Questions at the interface: a minibinder on a DUF7009 family protein

The surface covered here belongs to a DUF7009 family protein from an unclassified Dyadobacter. It is a patch of neighboring strands and loops, with basic side chains along one part, greasy ones in the middle and a polar loop at the far edge. The binder is a minibinder of 80 residues. Everything below, complexes and outcomes alike, is computed from predicted structures and the scores of their interfaces; nothing is measured.

Target sequence: MKIRIQKNKVRYRLSKSDVAQLGNEGYLEERTSFPQGELVYAIKSQPAIEQLSASFENQHITIFIPESFAREWPENNVIGIDSNMSVNEQESLYLLVEKDFKCLDNDAEDQSDNYENPNQTC
Starting binder sequence: MEELVDAALRAVEATGRFSNVRRISSPSRGAGDTYFALVELERDDESRLYYLRVYPDGYAYLYRYNSDFDDDPPVLEVRV

Folding the sequences together gives this model.
Amino acid sequence: MKIRIQKNKVRYRLSKSDVAQLGNEGYLEERTSFPQGELVYAIKSQPAIEQLSASFENQHITIFIPESFAREWPENNVIGIDSNMSVNEQESLYLLVEKDFKCLDNDAEDQSDNYENPNQTC
Amino acid sequence: MEELVDAALRAVEATGRFSNVRRISSPSRGAGDTYFALVELERDDESRLYYLRVYPDGYAYLYRYNSDFDDDPPVLEVRV
């Protein structure tokens, strides 16, 4: 699973096995180690929500995704889900969770578990 | 939502800026009551992936698959 953060935007990209694990187990995390501790970024399916939300607690970034979406997602052709989450009266956090597609111009990563891309460039 | 997204794709095709236009994902509901899908568009014998986002007011925007929505302007704006 990949994370991108730019200003008030957070994007997760999930491979085939990531989407399957989220649908089957309801949880997925990645850890980035530093000398002083770890950054964790996670996604969790949650019942009774209709939109993405996120939290940042104890060096953990967690995106919450509707369980109904996550459960069906491994078997459908939907690319992903996004939302704007209010932070305060003036600020929002944009959240995007989507399937990860193969790109020919990305040789730095193992893409064997990514979704097929007929163009193969991004 | 499929009819609206497909109408937006026909509007993109009508601009004549792309030689082949194909929707490759099922549409989904997105932020701000929009609909979006992944589309494949051919230009200069190269196919690329784009997000197609359709707004309730009938405007649709095309974004590169790896764009930053705030920092990267839409490639194309059309009216459905």

On the target, Arg4, Lys9, Arg11 and Arg13 supply positive charge, Asp82 and Glu98 supply negative charge, and Ile79, Ile81, Leu96 and Phe101 are greasy. The loop from Asn117 to Cys122 is mostly polar. The starting binder meets this surface with three strands and two loops. Each variant below alters the best design so far.

1. Begin with R48L/Y51Q/D71W. Binder Arg48, on the third strand, only grazes the target's Asn119, Thr121 and Cys122. Its strand neighbor Tyr51 hydrogen-bonds to Arg13 and Glu98 and packs against Ile79, while Asp71, in a loop, hydrogen-bonds to Gln6. What is the net effect on binding when all three change? A large net loss, by prediction, so the starting design stays. The model finds no placement it can trust, so no new contacts can be read. One likely factor is that glutamine lacks the aromatic ring Tyr51 lays on Ile79, but the three changes cannot be separated.

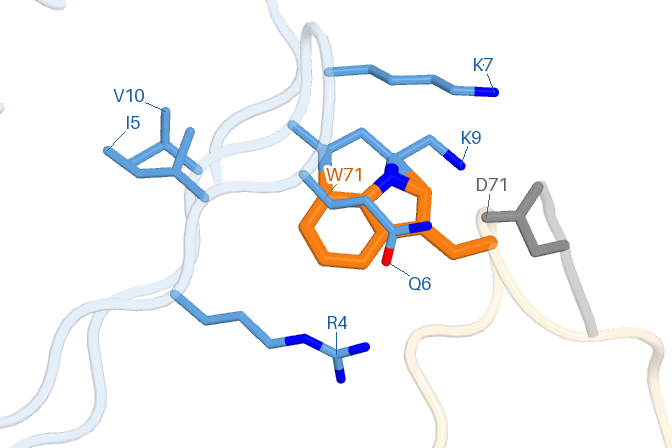
Close-up of D71W, with the old side chain gray, the new one orange and the target's residues, among them Arg4, Gln6 and Lys9, blue. Only one of the repeated predictions is pictured each time, with dashes for its possible hydrogen bonds; the text follows the consensus of the predictions, so the two can differ.

2. Now A31K/E40Y. Ala31, on the first strand, makes a backbone hydrogen bond to the target's Asp82 and packs on Asp82 and Ser83. Glu40, on the second strand, rests on Pro118. If both were made, would binding suffer? No, it is expected to hold about steady, and the pair is not carried forward. Lys31 keeps the backbone bond and reaches Tyr94 as well; Tyr40 covers Pro118 and Asn119. Perhaps these additions offset a loss elsewhere, since Tyr51 no longer packs on Glu98.

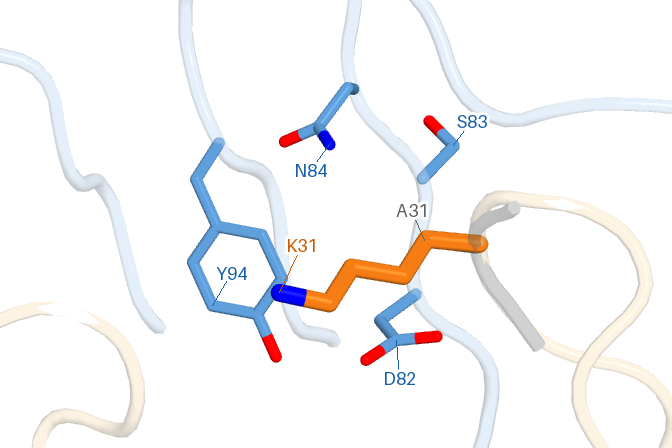
Close-up of A31K beside the target's Asp82, Ser83 and Tyr94.

3. Consider S28L/Y51T/F69W. The side chain of Ser28, on the first strand, hydrogen-bonds to the backbone of the target's Gly80. Tyr51 holds Arg13 and Glu98 and packs on Ile79, and Phe69, in a loop, packs on Tyr94. What does this variant do to the binding of the binder? It impairs it badly, according to the model, and the best design so far is unchanged. Again no reliable pose emerges. A plausible contributor is leucine at 28, which has no polar group to replace serine's hydrogen bond, though any of the three could be responsible.

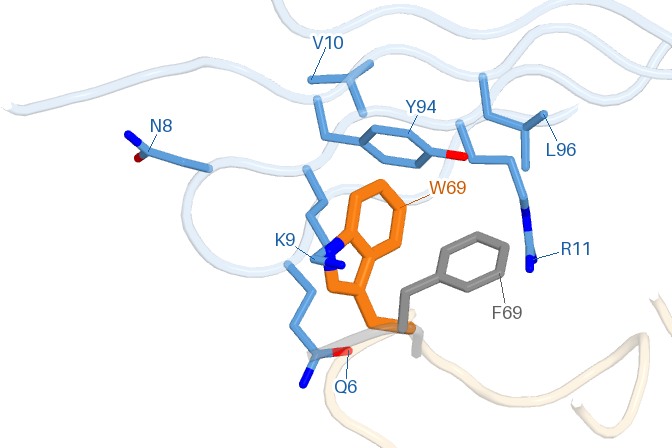
Close-up of F69W near the target's Lys9, Arg11 and Tyr94, with the variant laid onto the earlier design's pose.

4. Next, R22Y/S28V/L38P. Arg22, in a loop, lightly brushes the target's Pro118. Ser28 bonds to the backbone of Gly80, and Leu38, mid-strand, packs on Ile79 and Phe101. What is the net effect on binding? A large net loss is predicted, and all three changes are dropped. The pose cannot be trusted, so the new contacts stay unknown. Proline is a poor fit within a strand because its backbone has no hydrogen to give, which may be part of the trouble; valine at 28 also gives up the serine's polar group.

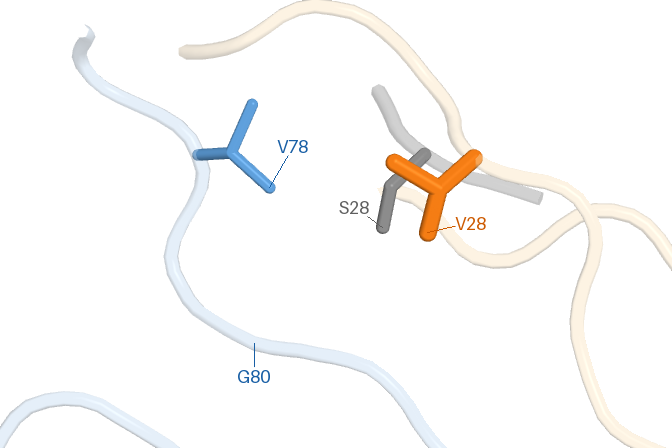
Close-up of S28V beside the target's Val78 and Gly80.

5. What about A31G/R53E? Ala31 sits against the target's Asp82 and Ser83, with its backbone bonded to Asp82. Arg53, on the third strand, forms a salt bridge with that same Asp82. Would binding to the target suffer? Yes, and by a large margin in the prediction, so neither change is kept. No dependable pose remains to inspect. Glutamate at 53 would likely set a negative charge near Asp82 where a positive one had been, though glycine's share in the loss is unknown.

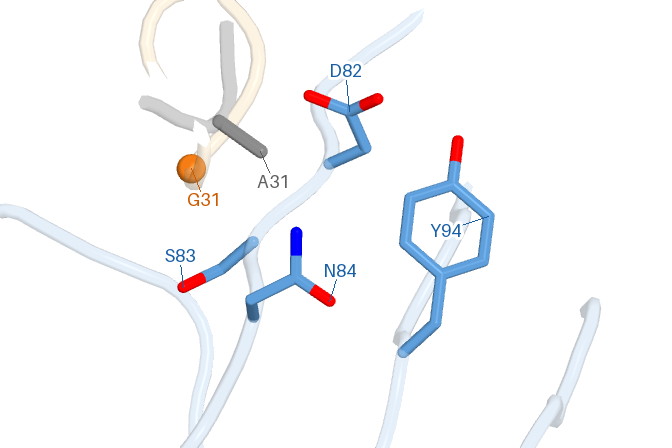
Close-up of A31G beside the target's Asp82, Ser83 and Tyr94.

6. Take E40L/Y65R/D71L. Glu40 packs on the target's Pro118, and Asp71 hydrogen-bonds to Gln6. Tyr65, in a loop, does more: its backbone bonds to Arg13, its side chain bonds to the backbone of Lys99 and Phe101, and it packs on Arg13, Phe101 and Cys122. Explain what the variant does to binding. It impairs binding, the model says, and the best design so far stands. Arg65 gains a salt bridge with Glu98 but lies close to Arg13, a like charge. Leu40 touches its loop only lightly, Leu71 finds no steady partner, and Tyr51 loses its bond to Arg13 and its packing. Swapping an aromatic ring for a positive charge beside Arg13 probably hurts, but the trio is tested only together.

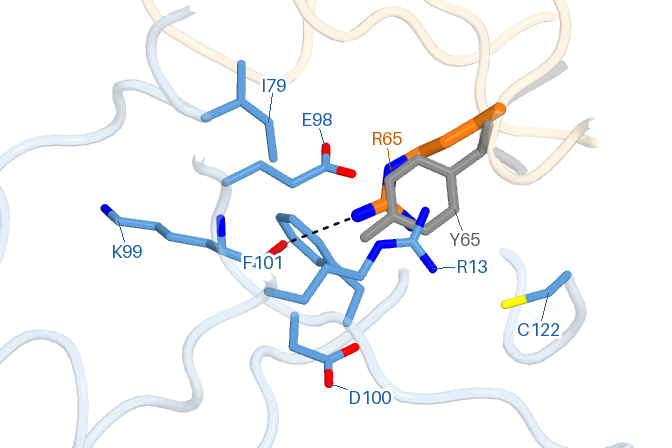
Close-up of Y65R among the target's Arg13, Glu98, Lys99 and Phe101.

7. Move to the loop before the first strand, with S25T/S26D. Ser25 hardly meets the target's Asn77 and Ile79, while Ser26 and Asn77 are joined backbone to backbone. What is the net effect of altering both? A net gain in predicted binding, and both changes are carried forward. Thr25 now packs on Ile79; Asp26 keeps the backbone bond and packs on Asn77 too. Threonine's extra methyl group probably helps it cover the isoleucine, though the gain belongs to the pair.

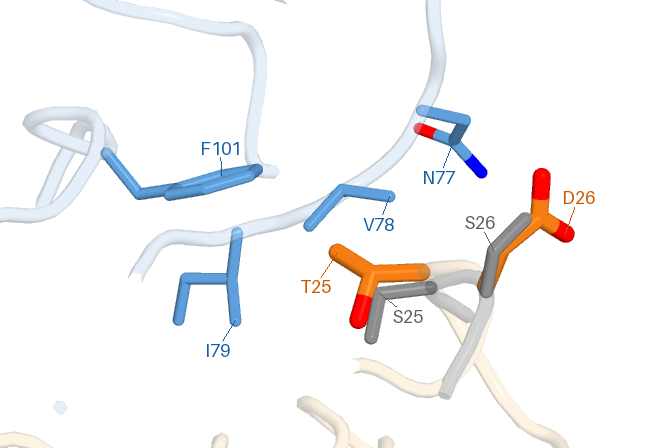
Close-up of S26D and S25T beside the target's Asn77, Val78 and Ile79.

8. Now a single change, L49A. Leu49, on the third strand, packs on the target's Asn117. If it became alanine, would binding suffer? Yes, plainly so in the prediction, and leucine stays. The binder shifts on the surface: Ala49 packs on Leu104, with a backbone bond to Asn106, and other residues pick up new neighbors. Tyr65, however, loses its backbone bond to Arg13 and its side-chain bond to the backbone of Lys99. The smaller side chain probably fills too little space to hold the original placement.

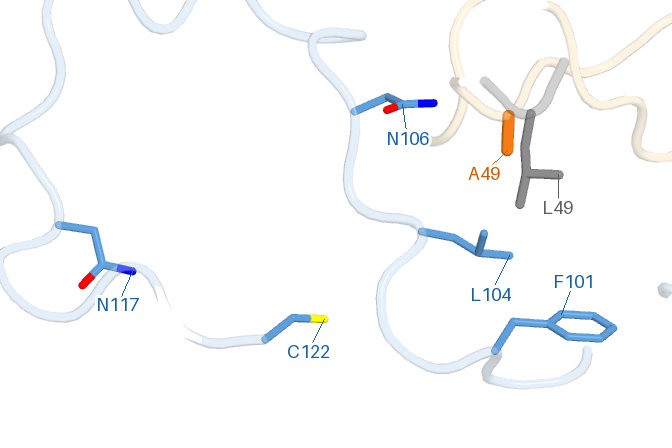
Close-up of L49A near the target's Phe101, Leu104, Asn106 and Asn117.

9. Consider S47D/R53L/N66K. Ser47, on the third strand, packs on the target's Gln120 and pairs backbone to backbone with Thr121. Arg53 holds its salt bridge with Asp82, and Asn66, in a loop, hydrogen-bonds to Arg13. How does the variant change the binding of the binder? It impairs it severely, by prediction, and nothing is kept. Lys66 does form a salt bridge with Asp105, but Asp47 lies near that same aspartate, and Leu53 has no steady contact. Ala31 and Phe36 also let go of Asp82. Losing the charge pair at 53 is a likely cost, not one the variant isolates.

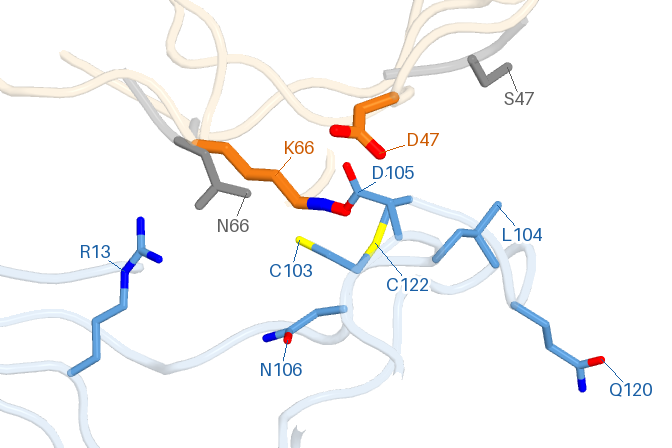
Close-up of N66K and S47D near the target's Cys103, Asp105 and Gln120.

10. Back to one change, F69L. In the best design so far, Phe69 packs on the target's Arg4, Gln6, Lys9, Arg11 and Tyr94. What is the net effect of trimming it to leucine? Essentially none in the prediction, so phenylalanine remains. Leu69 still covers Arg4, Lys9 and Arg11, and its backbone bonds to Lys9, while Gln6 and Tyr94 are given up. Leucine is probably still large enough to keep much of the cover over these long side chains.

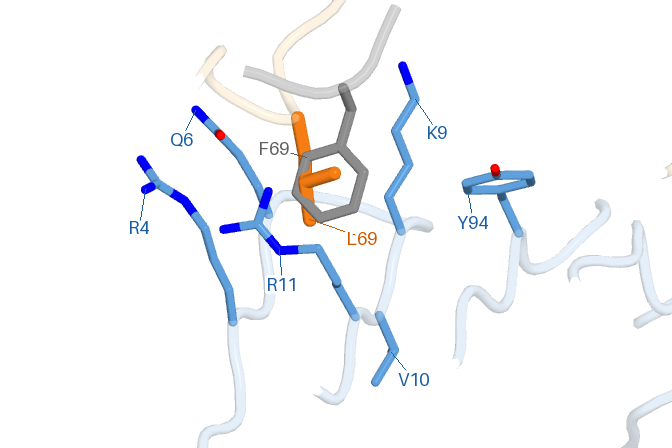
Close-up of F69L beside the target's Arg4, Lys9, Arg11 and Tyr94.

11. Try more positive charge, with E46R/Y51R/R53M. Glu46, on the third strand, hydrogen-bonds to the target's Thr121; Tyr51 bonds to Arg13 and Glu98 and packs on Ile79 and Glu98; Arg53 is paired with Asp82. Would binding suffer? Yes, the prediction is plainly worse, and the three changes are discarded. Arg46 gains a salt bridge with Asp105 and Arg51 one with Glu98, yet Arg51 also sits near Arg11 and Arg13, and Met53 barely reaches Asp82. Repulsion between like charges around 51 may outweigh the new pairs, though the loss is shared among three changes.

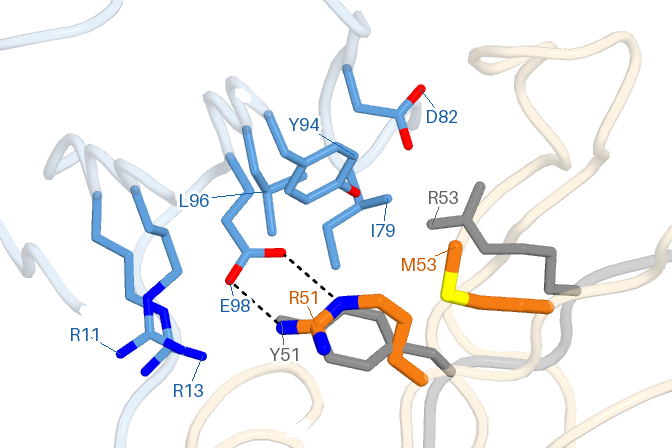
Close-up of Y51R and R53M among the target's Arg11, Arg13, Asp82 and Glu98.

12. Here is F36V, alone. Phe36, on the second strand, packs on the target's Ile79, Ile81 and Asp82. What does shrinking it do to binding? It leaves predicted binding about unchanged, and phenylalanine stays. That may surprise, because Val36 keeps no steady contact, and Ser28 trades its bond to the backbone of Gly80 for packing on Val78. The contacts alone do not explain why so little is lost.

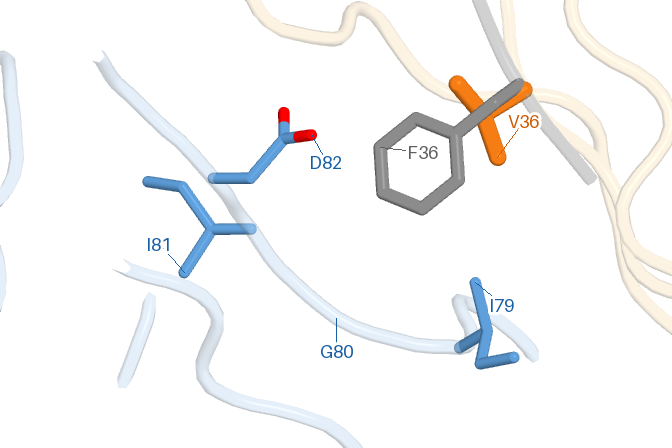
Close-up of F36V beside the target's Ile79, Gly80, Ile81 and Asp82.

13. Return to the loop with D68H/F69M. Asp68 forms a salt bridge with the target's Arg4, and Phe69 spreads over Arg4, Gln6, Lys9, Arg11 and Tyr94. What is the net effect of changing both? No clear one, by prediction, and neither is carried forward. His68 packs on Arg4 and Lys9, while Met69 turns to Leu96. Asp71 swaps its bond to Gln6 for packing on Lys9. The new packing may make up for the lost charge pair.

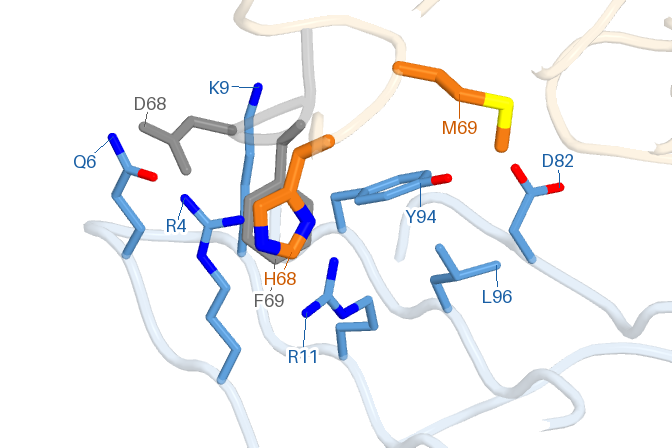
Close-up of F69M and D68H near the target's Arg4, Lys9 and Leu96, with the old binder laid onto the new pose.

14. Now E40S. Glu40, at the polar loop, hydrogen-bonds to the target's Gln120 and packs on it. If it were cut down to serine, would binding suffer? No, binding is predicted to improve, and Ser40 is carried forward. The serine hydrogen-bonds to Asn119 instead, and Arg48 now packs on Cys122. A small, uncharged polar side chain seems to suit this loop, and here the change stands alone, so the computed gain is its own.

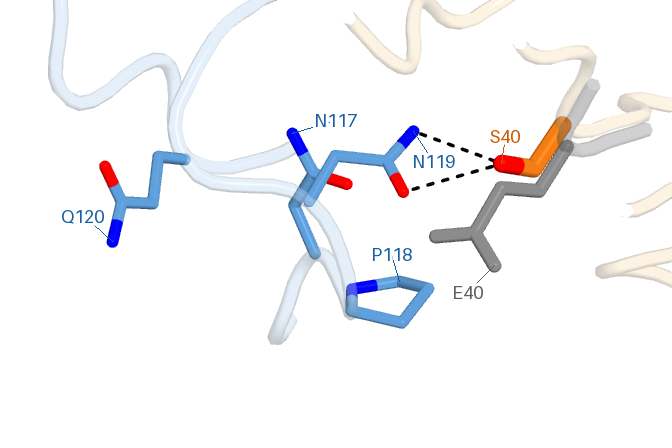
Close-up of E40S beside the target's Asn117, Pro118, Asn119 and Gln120.

15. Consider D26T/G30R/S47W. Asp26 is bonded backbone to backbone with the target's Asn77 and packs on it. Gly30, on the first strand, only skims Asp82, and Ser47 packs on Asn119, with a backbone bond to Thr121. Explain the effect on the binder. The variant impairs predicted binding, and the best design so far is retained. Arg30 wins a salt bridge with Glu98 and packs on Asp82, and Trp47 still covers Asn119. But the backbone bond at 47 is gone, Ser28 loses its bond to Gly80, and Ala31 loses its packing. Bulky side chains at 30 and 47 may disturb their neighbors, though which change matters most is open.

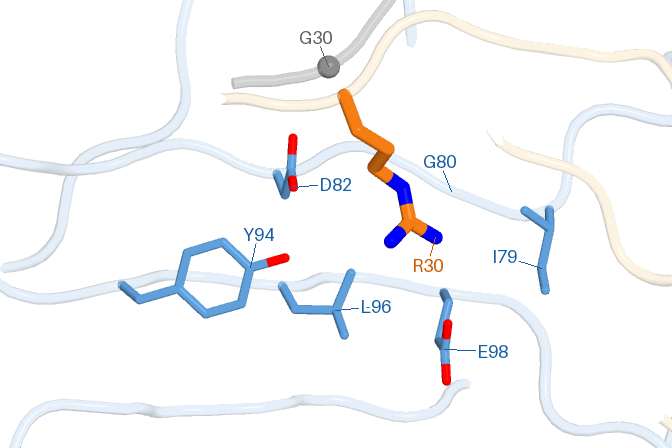
Close-up of G30R near the target's Asp82, Tyr94 and Glu98.

16. Next, P27A/D70Q. Pro27 scarcely touches the target's Val78, and Asp70, in a loop, packs on Gln6 and forms a salt bridge with Lys9. What is the net effect? None to speak of in the prediction, so both residues stay as they were. Ala27 does no more than proline did, and Gln70 only grazes Tyr94. Meanwhile Asp71 takes up a salt bridge with Lys9, which probably replaces the charge pairing lost at 70.

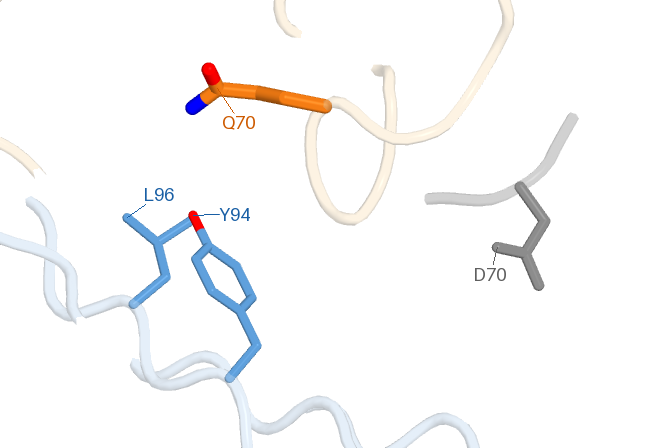
Close-up of D70Q near the target's Tyr94 and Leu96, with the old binder laid onto the new pose.

17. Take D26N/L38E. Asp26 packs on the target's Asn77 and shares a backbone bond with it, and Leu38 packs on Ile79 and Phe101. Would binding suffer if both were altered? Yes, heavily, the model suggests, and both changes are dropped. No trustworthy pose is left. Placing a charged glutamate against two greasy residues is the likelier fault, but asparagine at 26 is not cleared by this variant.

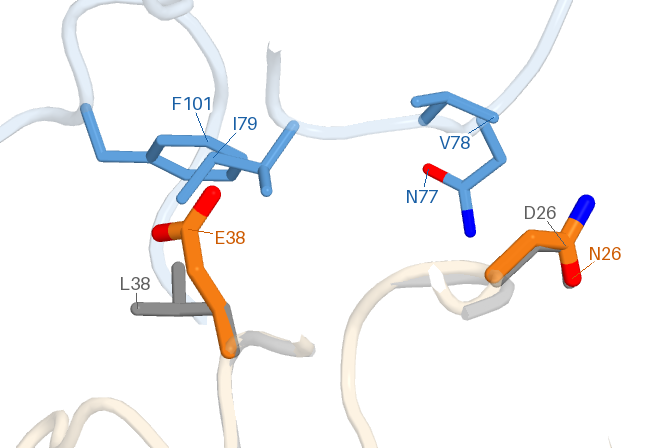
Close-up of L38E and D26N near the target's Asn77, Ile79 and Phe101, with the variant laid onto the earlier design's pose.

18. What of T25Q/R48Q? Thr25 packs on the target's Asn77 and Ile79, and Arg48 packs on Cys122. What does putting glutamine at both places do to binding? It impairs it, by prediction, and both are refused. Yet Gln25 keeps its neighbors and adds Phe101, and Gln48 still packs on Cys122 and gains a backbone bond to Asn119. The visible cost is that Ile24 loses its backbone bond to Asn77. That may matter, but the contacts do not fully explain the result.

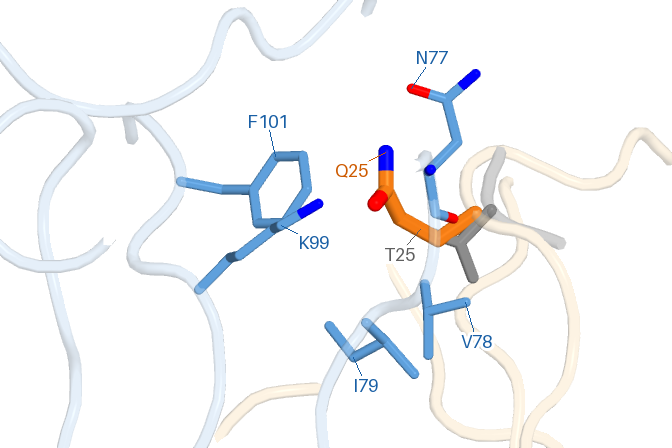
Close-up of T25Q beside the target's Asn77, Ile79 and Phe101.

19. Finally, F69M/D70Q/E77R. Phe69 packs on the target's Arg4, Gln6, Lys9, Arg11 and Tyr94, with a backbone bond to Gln6. Asp70 is paired with Lys9 and packs on Gln6, while Glu77, on the last strand, has no steady contact. What is the net effect on binding? A net gain, the model predicts, and all three are carried forward. Met69 just brushes Tyr94 and Leu96, Gln70 packs on Lys9 and Tyr94, and Arg77 still touches nothing steadily. Phe36 adds Ile81 and Leu96, and Asn66 gains a backbone bond to Arg4, though Asp68 loses its salt bridge there. Flexible methionine may let the surroundings settle better, but the contacts do not show which change earns the gain.

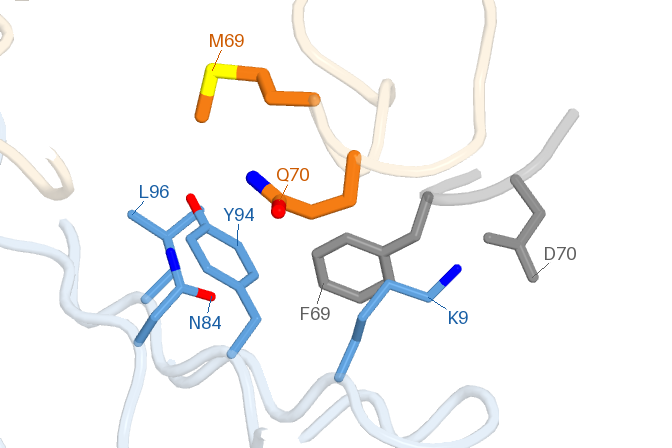
Close-up of F69M and D70Q near the target's Lys9, Tyr94 and Leu96, with the old binder laid onto the new pose.

The last variant is therefore the best design overall. It carries S25T, S26D, E40S, F69M, D70Q and E77R, and its predicted improvement over the start is large.

Final binder sequence: MEELVDAALRAVEATGRFSNVRRITDPSRGAGDTYFALVSLERDDESRLYYLRVYPDGYAYLYRYNSDMQDDPPVLRVRV

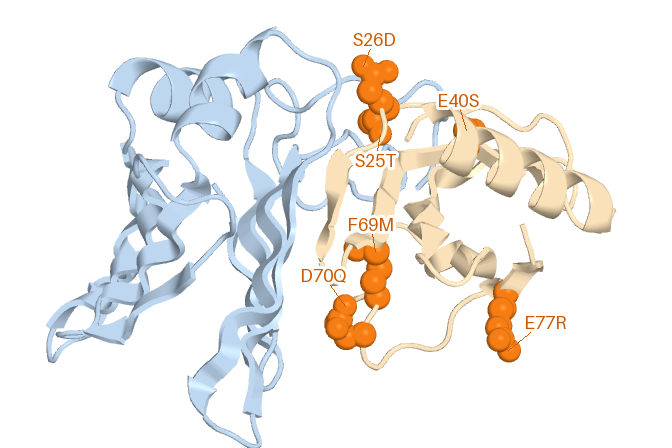
The whole final complex, with the target pale blue, the binder pale orange and the side chains that differ from the start shown as orange spheres.

What, then, does this target want from a binder? At its greasy center, around Ile79 and Phe101, the predictions favor leucine at binder position 38; proline and glutamate there both appear in variants with large predicted losses, though never alone. Leucine at 49 has firmer support, since alanine by itself costs binding. Phenylalanine at 36 packs well, but valine alone does about as well.

Around the charged residues, the predictions favor Tyr51 and Tyr65, which combine a ring with hydrogen bonds, and Arg53, which pairs with Asp82. Every replacement tried at these three positions falls in a losing variant, always in company. Extra positive charge near Arg11 and Arg13 looks unwise, even when it finds an acidic partner.

At the edges, small polar side chains do well. Ser40 beside Asn119 is the clearest case, and Ser28, bonded to the backbone of Gly80, is best left alone, with the caution that its replacements were never tested singly. Thr25 and Asp26 are favored as a pair beside Asn77 and Ile79. The loop from 68 to 70 is more forgiving: leucine is tolerated at 69, and methionine and glutamine at 69 and 70 belong to the final gain. Acidic residues nearby, at 68 and 71, suit Lys9. Above all, a new contact is no promise of better binding: several variants gain salt bridges and are still predicted to bind less well.